# Designing a minibinder against a PhnB-like domain-containing protein from Pseudooceanicola

Target sequence: MRVQPFLMFQGTAAEAAETYAGLFPDGSFRIEQAGPDGEAMLLKVSIGGQDLSFLESPVPHAFGFTPTFSLKVDCDTRAEVDHLYGALIDGGSALMELGEYPFSPWYGWLTDRFGLSWQIGISPTE

Starting binder sequence: SEEFEKLLEELVKVFEEAVEKGLDGEEPRKKVLRKIIKILKKMYEAAKGNPLAEEYINRIALFVLMMIVENMPFAKAYERLKEIVEEYRKQQ

All structures and outcomes here were computed by prediction, and none was measured in an experiment.

1. E5D came out behind the starting design, the initial baseline, in the prediction. Binder Glu5, in helix 1, had no steady contact with the target, yet with the shorter Asp the complex could not be modelled with confidence. The contacts did not explain this, and the mutation was dropped.

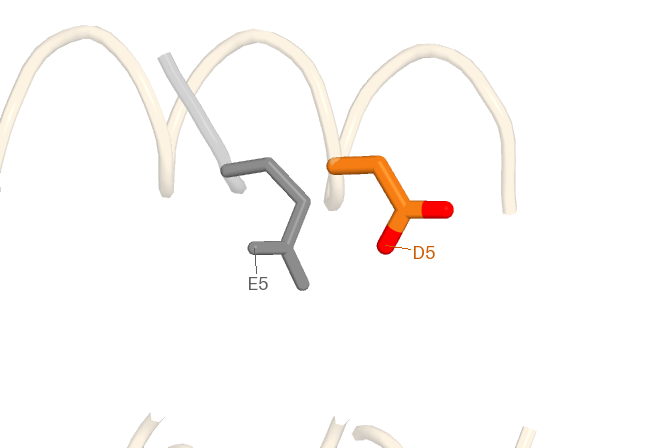
E5D is shown with no target residue near enough to draw; in the close-ups, the old side chain is gray, the new one orange and target residues blue. Each close-up shows one of several predicted models, with close polar atoms joined by dashes; only those that persist from model to model count as bonds in the text.

2. V69L was expected to hurt and was discarded. Binder Val69, in helix 3, had rested against the hydrophobic target strand residues Met41, Leu42 and Leu55. Leu is also hydrophobic but longer, and it may have fitted poorly in this particular design, although no reliable complex emerged to show how.

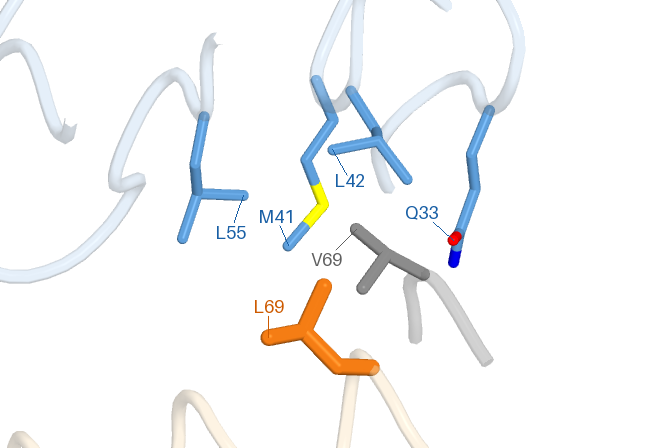
V69L is shown with target Gln33, Met41, Leu42 and Leu55.

3. I68M came out about level in the prediction, so the baseline stayed. Like Ile68, the new Met in helix 3 touched target Met41, and its backbone also formed a hydrogen bond to target Gln33. Losses elsewhere may have offset this: binder Asn58 gave up its hydrogen bond to target His61, and binder Leu65 and Val69 parted from target Glu56 and Met41, respectively.

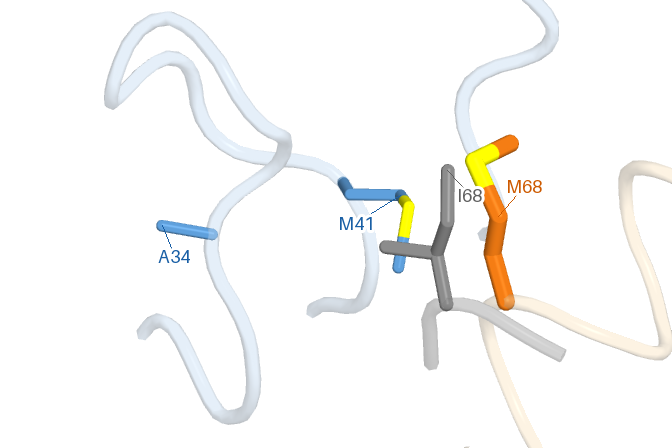
I68M is shown with target Ala34 and Met41.

4. L65F fell behind in the prediction and was not kept. Binder Leu65, in helix 3, had lain against target Leu55, Glu56 and Ser57, where a strand runs into a loop. With Phe, the binder's placement became uncertain. A rigid aromatic ring may have been too bulky for this spot.

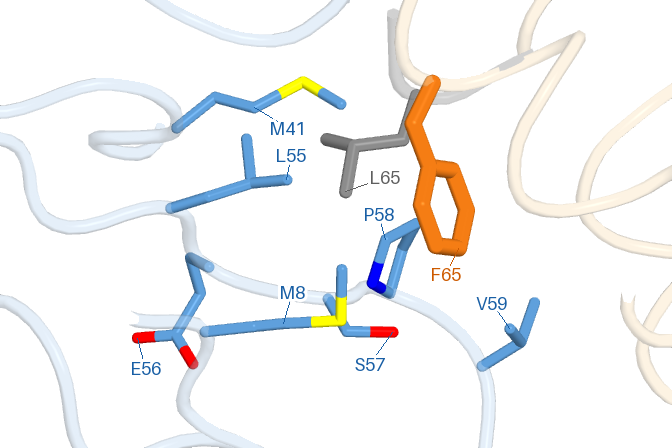
L65F is shown with target Met8, Met41 and Leu55 through Val59.

5. K30F was expected to hurt, leaving the baseline unchanged. In binder helix 2, Phe leaned on target Pro36 just as Lys30 had. Binder Asn71 gained a hydrogen bond to target Gln33, but binder Asn58 lost its bond to target His61, and binder Leu65 left target Leu55 and Glu56. The ring seemed to add little locally while unsettling helix 3.

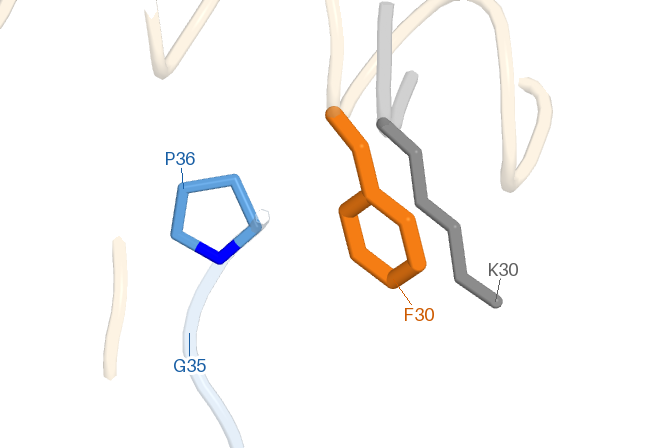
K30F is shown with target Gly35 and Pro36.

6. K30I and K41M together came out behind in the prediction and were dropped. Binder Lys30 had touched target Pro36, while binder Lys41, also in helix 2, had only grazed target Pro58 and Val59. Replacing these charged residues with hydrophobic ones left no trustworthy model of the complex, and neither mutation could be blamed individually.

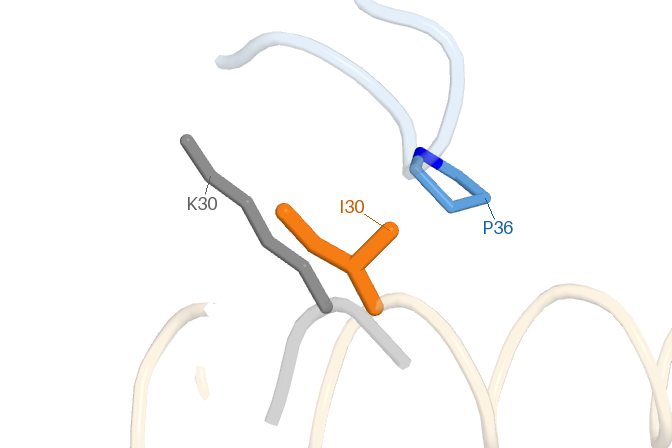
K30I is shown with target Pro36.

7. K41R with L65T was expected to make little difference, and the pair was not adopted. Binder Arg41 turned the glancing contact of Lys into a hydrogen bond to the backbone of target Pro58. The smaller, polar Thr65 kept target Leu55 and traded target Glu56 and Ser57 for Pro58. The mutations may each have been neutral, or their effects may have cancelled.

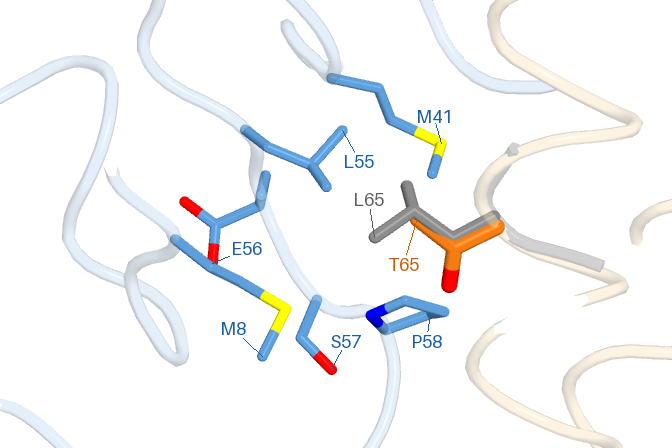
L65T is shown with target Met8, Met41 and Leu55 through Pro58.

8. K30M trailed the baseline in the prediction and was set aside. Met preserved the contact with target Pro36, but binder Asn58 and Leu65 again lost their links to target His61 and Glu56, respectively. Every design with a hydrophobic residue at binder position 30 had fared worse. Lys may suit it because its carbon chain can touch the proline while its charged tip stays in water.

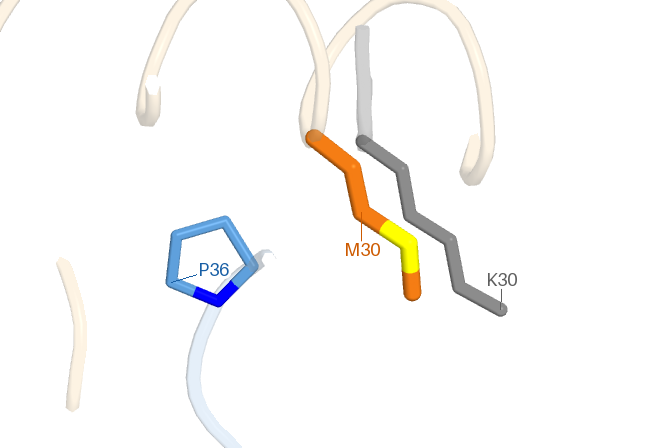
K30M is shown with target Pro36.

9. L40V with L65D was expected to help, and this design became the baseline. In helix 2, binder Val40 settled against target Val59, which Leu had only brushed. Binder Asp65 still touched target Leu55 and Ser57, and its carboxylate formed hydrogen bonds to target Ser57 and His61, something a Leu side chain cannot do. Binder Ile37 and Lys41 reached target Val59 and Pro60, respectively, and the backbone of binder Ile68 bonded to target Gln33. Binder Asn58 lost its bond to target His61, and binder Leu62 left target Met8. The target loop apparently welcomed a polar partner, but the gain belonged to the pair.

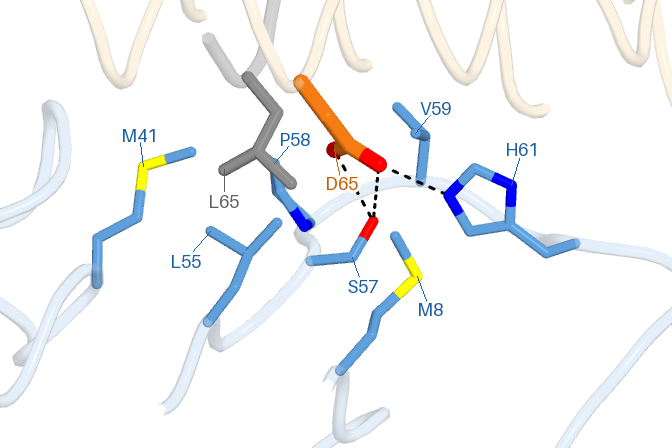
L65D is shown with target Met8, Met41, Leu55, Ser57, Pro58, Val59 and His61.

10. I68M came out ahead in the prediction this time and was carried forward. Binder Met68 kept the backbone hydrogen bond to target Gln33 and the contact with target Met41, and also reached target Pro58. Its longer, flexible chain may have bridged strand and loop, although binder Tyr44 lost a hydrogen bond to the backbone of target Pro60 and binder Asp65 no longer packed against target Ser57. The contrast with step 3 suggested that a mutation's value depended on the surrounding design.

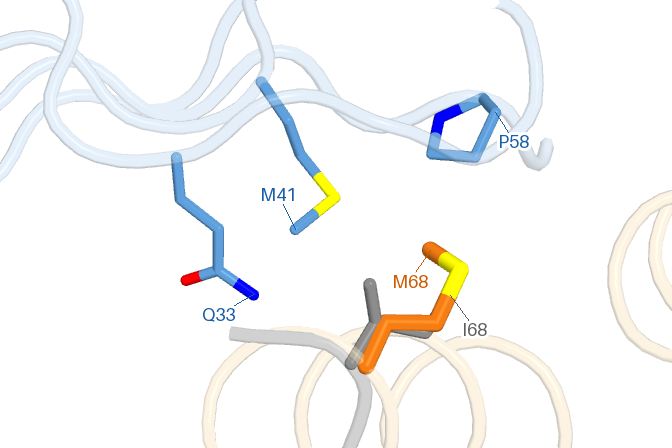
I68M is shown with target Gln33, Met41 and Pro58.

11. I57Y was expected to help and joined the baseline. Binder Ile57, in helix 3, had made no lasting contact, whereas Tyr lay against target Pro60 and formed a hydrogen bond to its backbone. Aromatic rings pair well with proline, and the Tyr hydroxyl can donate to a backbone carbonyl. This apparently outweighed the loss of contacts from binder Ile37 and Ala61 to target Val59, and from binder Lys41 to target Pro60.

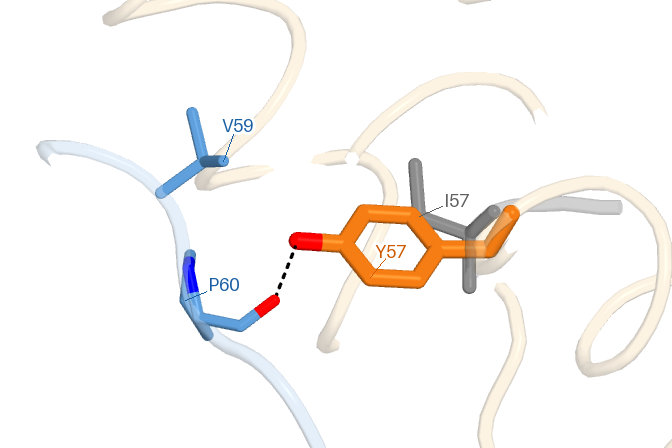
I57Y is shown with target Val59 and Pro60.

12. Y44F combined with D65L came out behind in the prediction, so the baseline held. In helix 2, binder Phe44 stayed on target Pro60, as Tyr had. Binder Leu65 touched target Leu55 and Ser57 but gave up the hydrogen bonds from Asp to target Ser57 and His61. That loss was the likelier cause, though this step alone could not separate the mutations. A new backbone hydrogen bond from binder Val69 to target Gln33 did not compensate.

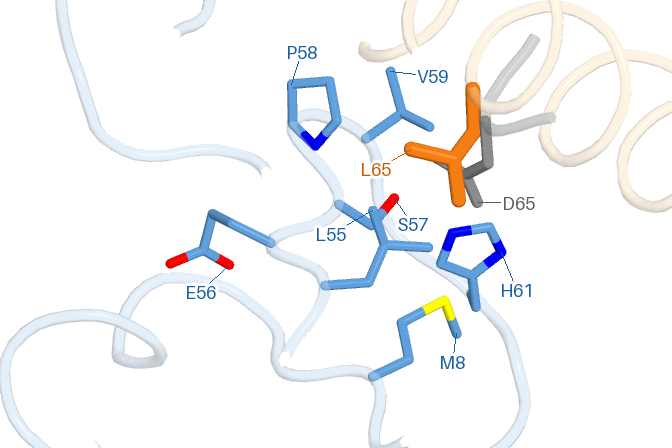
D65L is shown with target Met8, Leu55 through Val59, and His61.

13. I37M with L62E was expected to hurt badly and was rejected. In helix 2, binder Met37 kept target Pro58 but lost Pro36, which Ile had also covered. In helix 3, binder Leu62 had nestled against the rings of target His61 and Phe63, whereas Glu scarcely reached the histidine. A charge probably suited that aromatic patch poorly, but either mutation could have contributed.

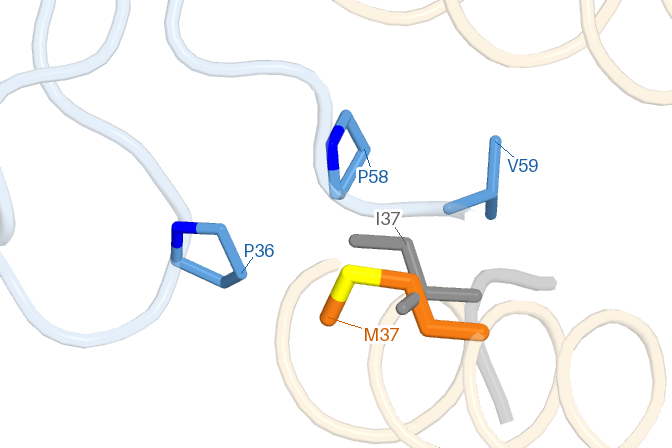
I37M is shown with target Pro36, Pro58 and Val59.

14. With Y57K, the design dropped behind in the prediction, and Tyr was retained. Binder Lys57 made no stable contact, giving up both the packing and the backbone hydrogen bond at target Pro60. Since Ile had also failed to engage there, the hydroxyl-bearing ring seemed to matter more than length or hydrophobicity alone.

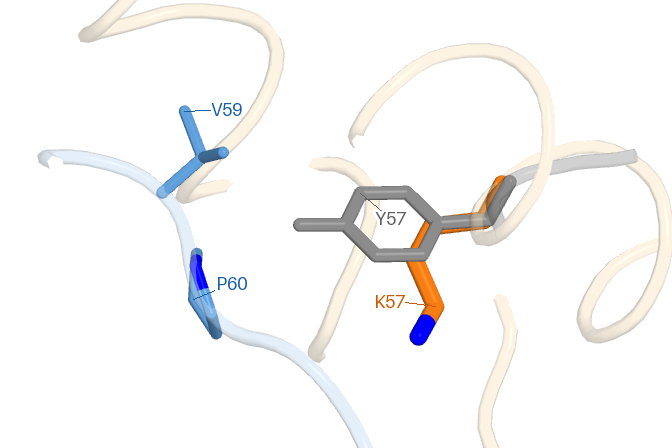
Y57K is shown with target Val59 and Pro60.

15. D65E was expected to hurt and was not kept. Binder Glu65 still formed hydrogen bonds to target Ser57 and His61, but it left target Leu55 and lay along Ser57, Pro58, Val59 and His61. Binder Met68 gained target Pro36, while binder Leu62 lost target Phe63. The charge was unchanged, so the extra methylene may have shifted helix 3 unfavorably.

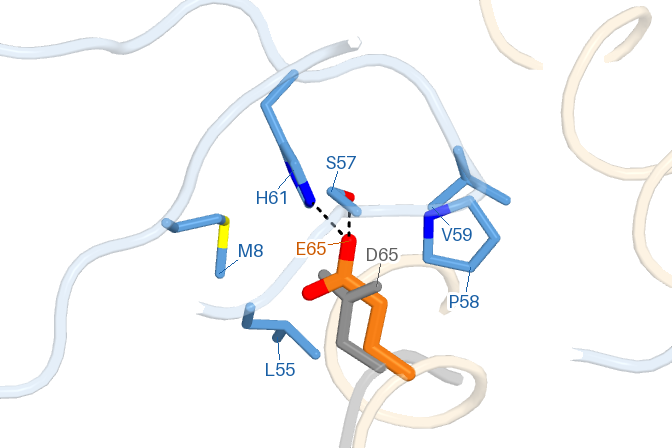
D65E is shown with target Met8, Leu55, Ser57, Pro58, Val59 and His61.

16. V69L came out roughly even in the prediction, and Val stayed. Binder Val69 now touched only target Leu55, and Leu added target Leu42 without evident benefit. The mutation had been harmful in step 2, so the intervening changes may have made room for it.

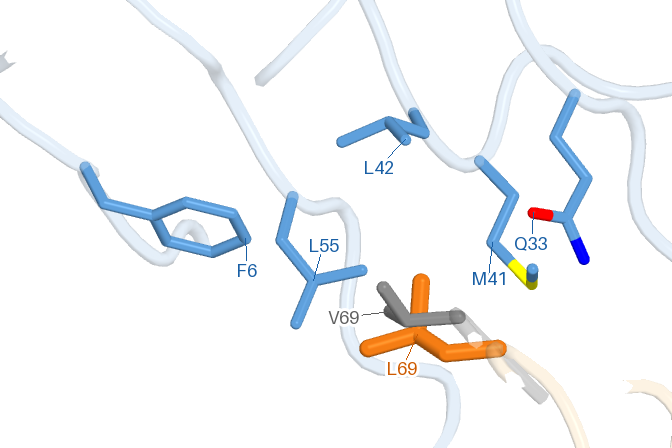
V69L is shown with target Phe6, Gln33, Met41, Leu42 and Leu55.

17. A61L came out far behind in the prediction and was discarded. Binder Ala61, in helix 3, had only skimmed target Val59, Pro60 and His61. Leu pressed on that histidine, which lost its contact with binder Leu62 and its hydrogen bond with binder Asp65. Binder Leu62 also left target Phe63. New contacts from binder Tyr44 to target His61, and from binder Asp65 to target Met41 and Ser57, did not make up for this. The larger side chain probably crowded a space that needed to stay open.

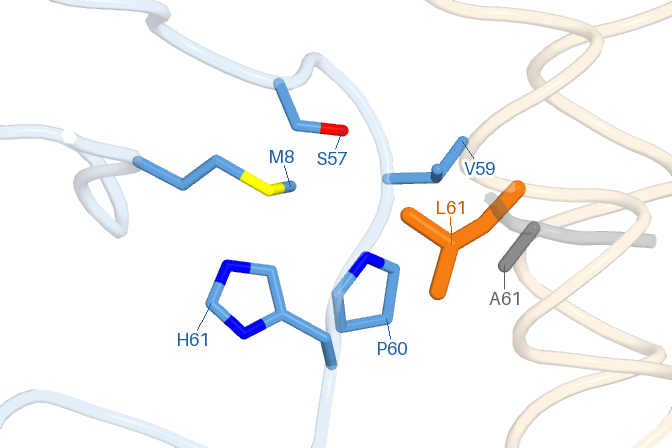
A61L is shown with target Met8, Ser57, Val59, Pro60 and His61.

18. M68I was expected to change little, so Met remained. Binder Ile68 kept target Met41 but lost target Pro58 and the backbone bond to target Gln33. Binder Val69 swapped target Leu55 for Met41 and Leu42, binder Asp65 regained packing against target Ser57, and binder Leu62 lost target Phe63. These shifts may have balanced, making the advantage of Met in step 10 look conditional.

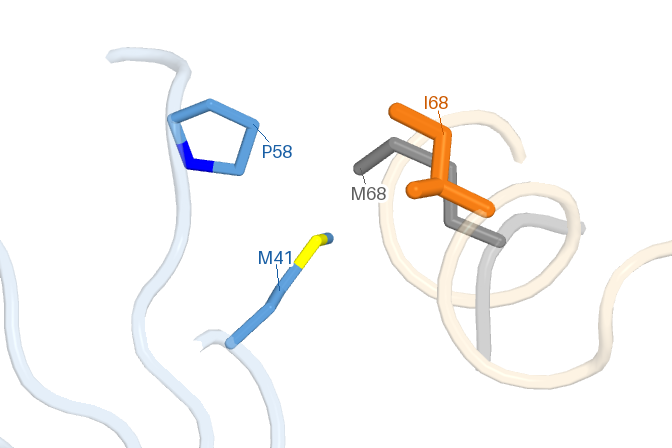
M68I is shown with target Met41 and Pro58.

19. Y44F alone finished level in the prediction and was not adopted. Binder Phe44 rested on target Pro60 as Tyr had, so the hydroxyl appeared dispensable. This pointed to D65L as the cause of the setback in step 12.

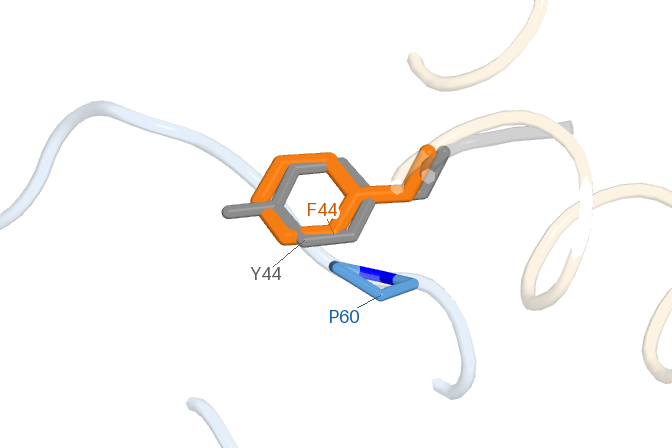
Y44F is shown with target Pro60.

The best design came from step 11 and carried L40V, I57Y, L65D and I68M. It came out far ahead of the starting design in the prediction, with a confidently modelled interface.

Final binder sequence: SEEFEKLLEELVKVFEEAVEKGLDGEEPRKKVLRKIIKIVKKMYEAAKGNPLAEEYYNRIALFVDMMMVENMPFAKAYERLKEIVEEYRKQQ

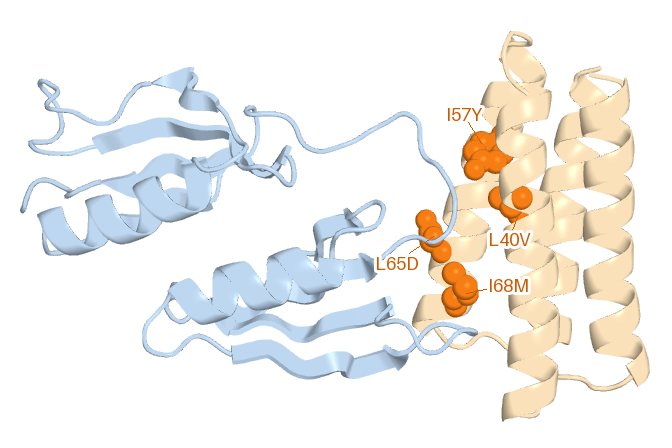
The whole final complex is shown with the target in pale blue, the binder in pale orange and the side chains that differ from the start as orange spheres.

Against this target, the predictions favored binder helices 2 and 3 covering the loops at target Pro36–Asp37 and Ser57–Phe63 and the neighboring strands. In helix 2, Lys30, Leu33, Arg34 and Ile37 gathered around target Pro36. Binder Arg34, never varied, also bonded to that proline's backbone and formed a salt bridge with target Asp37. Binder Val40 met target Val59, and either Tyr or Phe at position 44 served against target Pro60.

In helix 3, the predictions favored Tyr57 for packing and hydrogen bonding at target Pro60, a small residue at 61, and hydrophobic Leu62 against target His61 and Phe63. At binder position 65 they favored the short Asp, bonded to target Ser57 and His61. Medium-sized hydrophobic residues suited the strands: Met or Ile at binder position 68, and Val at 69, where Leu was tolerated only in the later design.

The predictions argued against hydrophobic replacements for binder Lys30, Lys at 57, bulk at 61, and Phe, Glu or a return to Leu at 65. They also disfavored I37M combined with L62E and, without a clear reason, E5D. Added contacts were not enough when they came at the expense of the arrangement around target His61 and Phe63.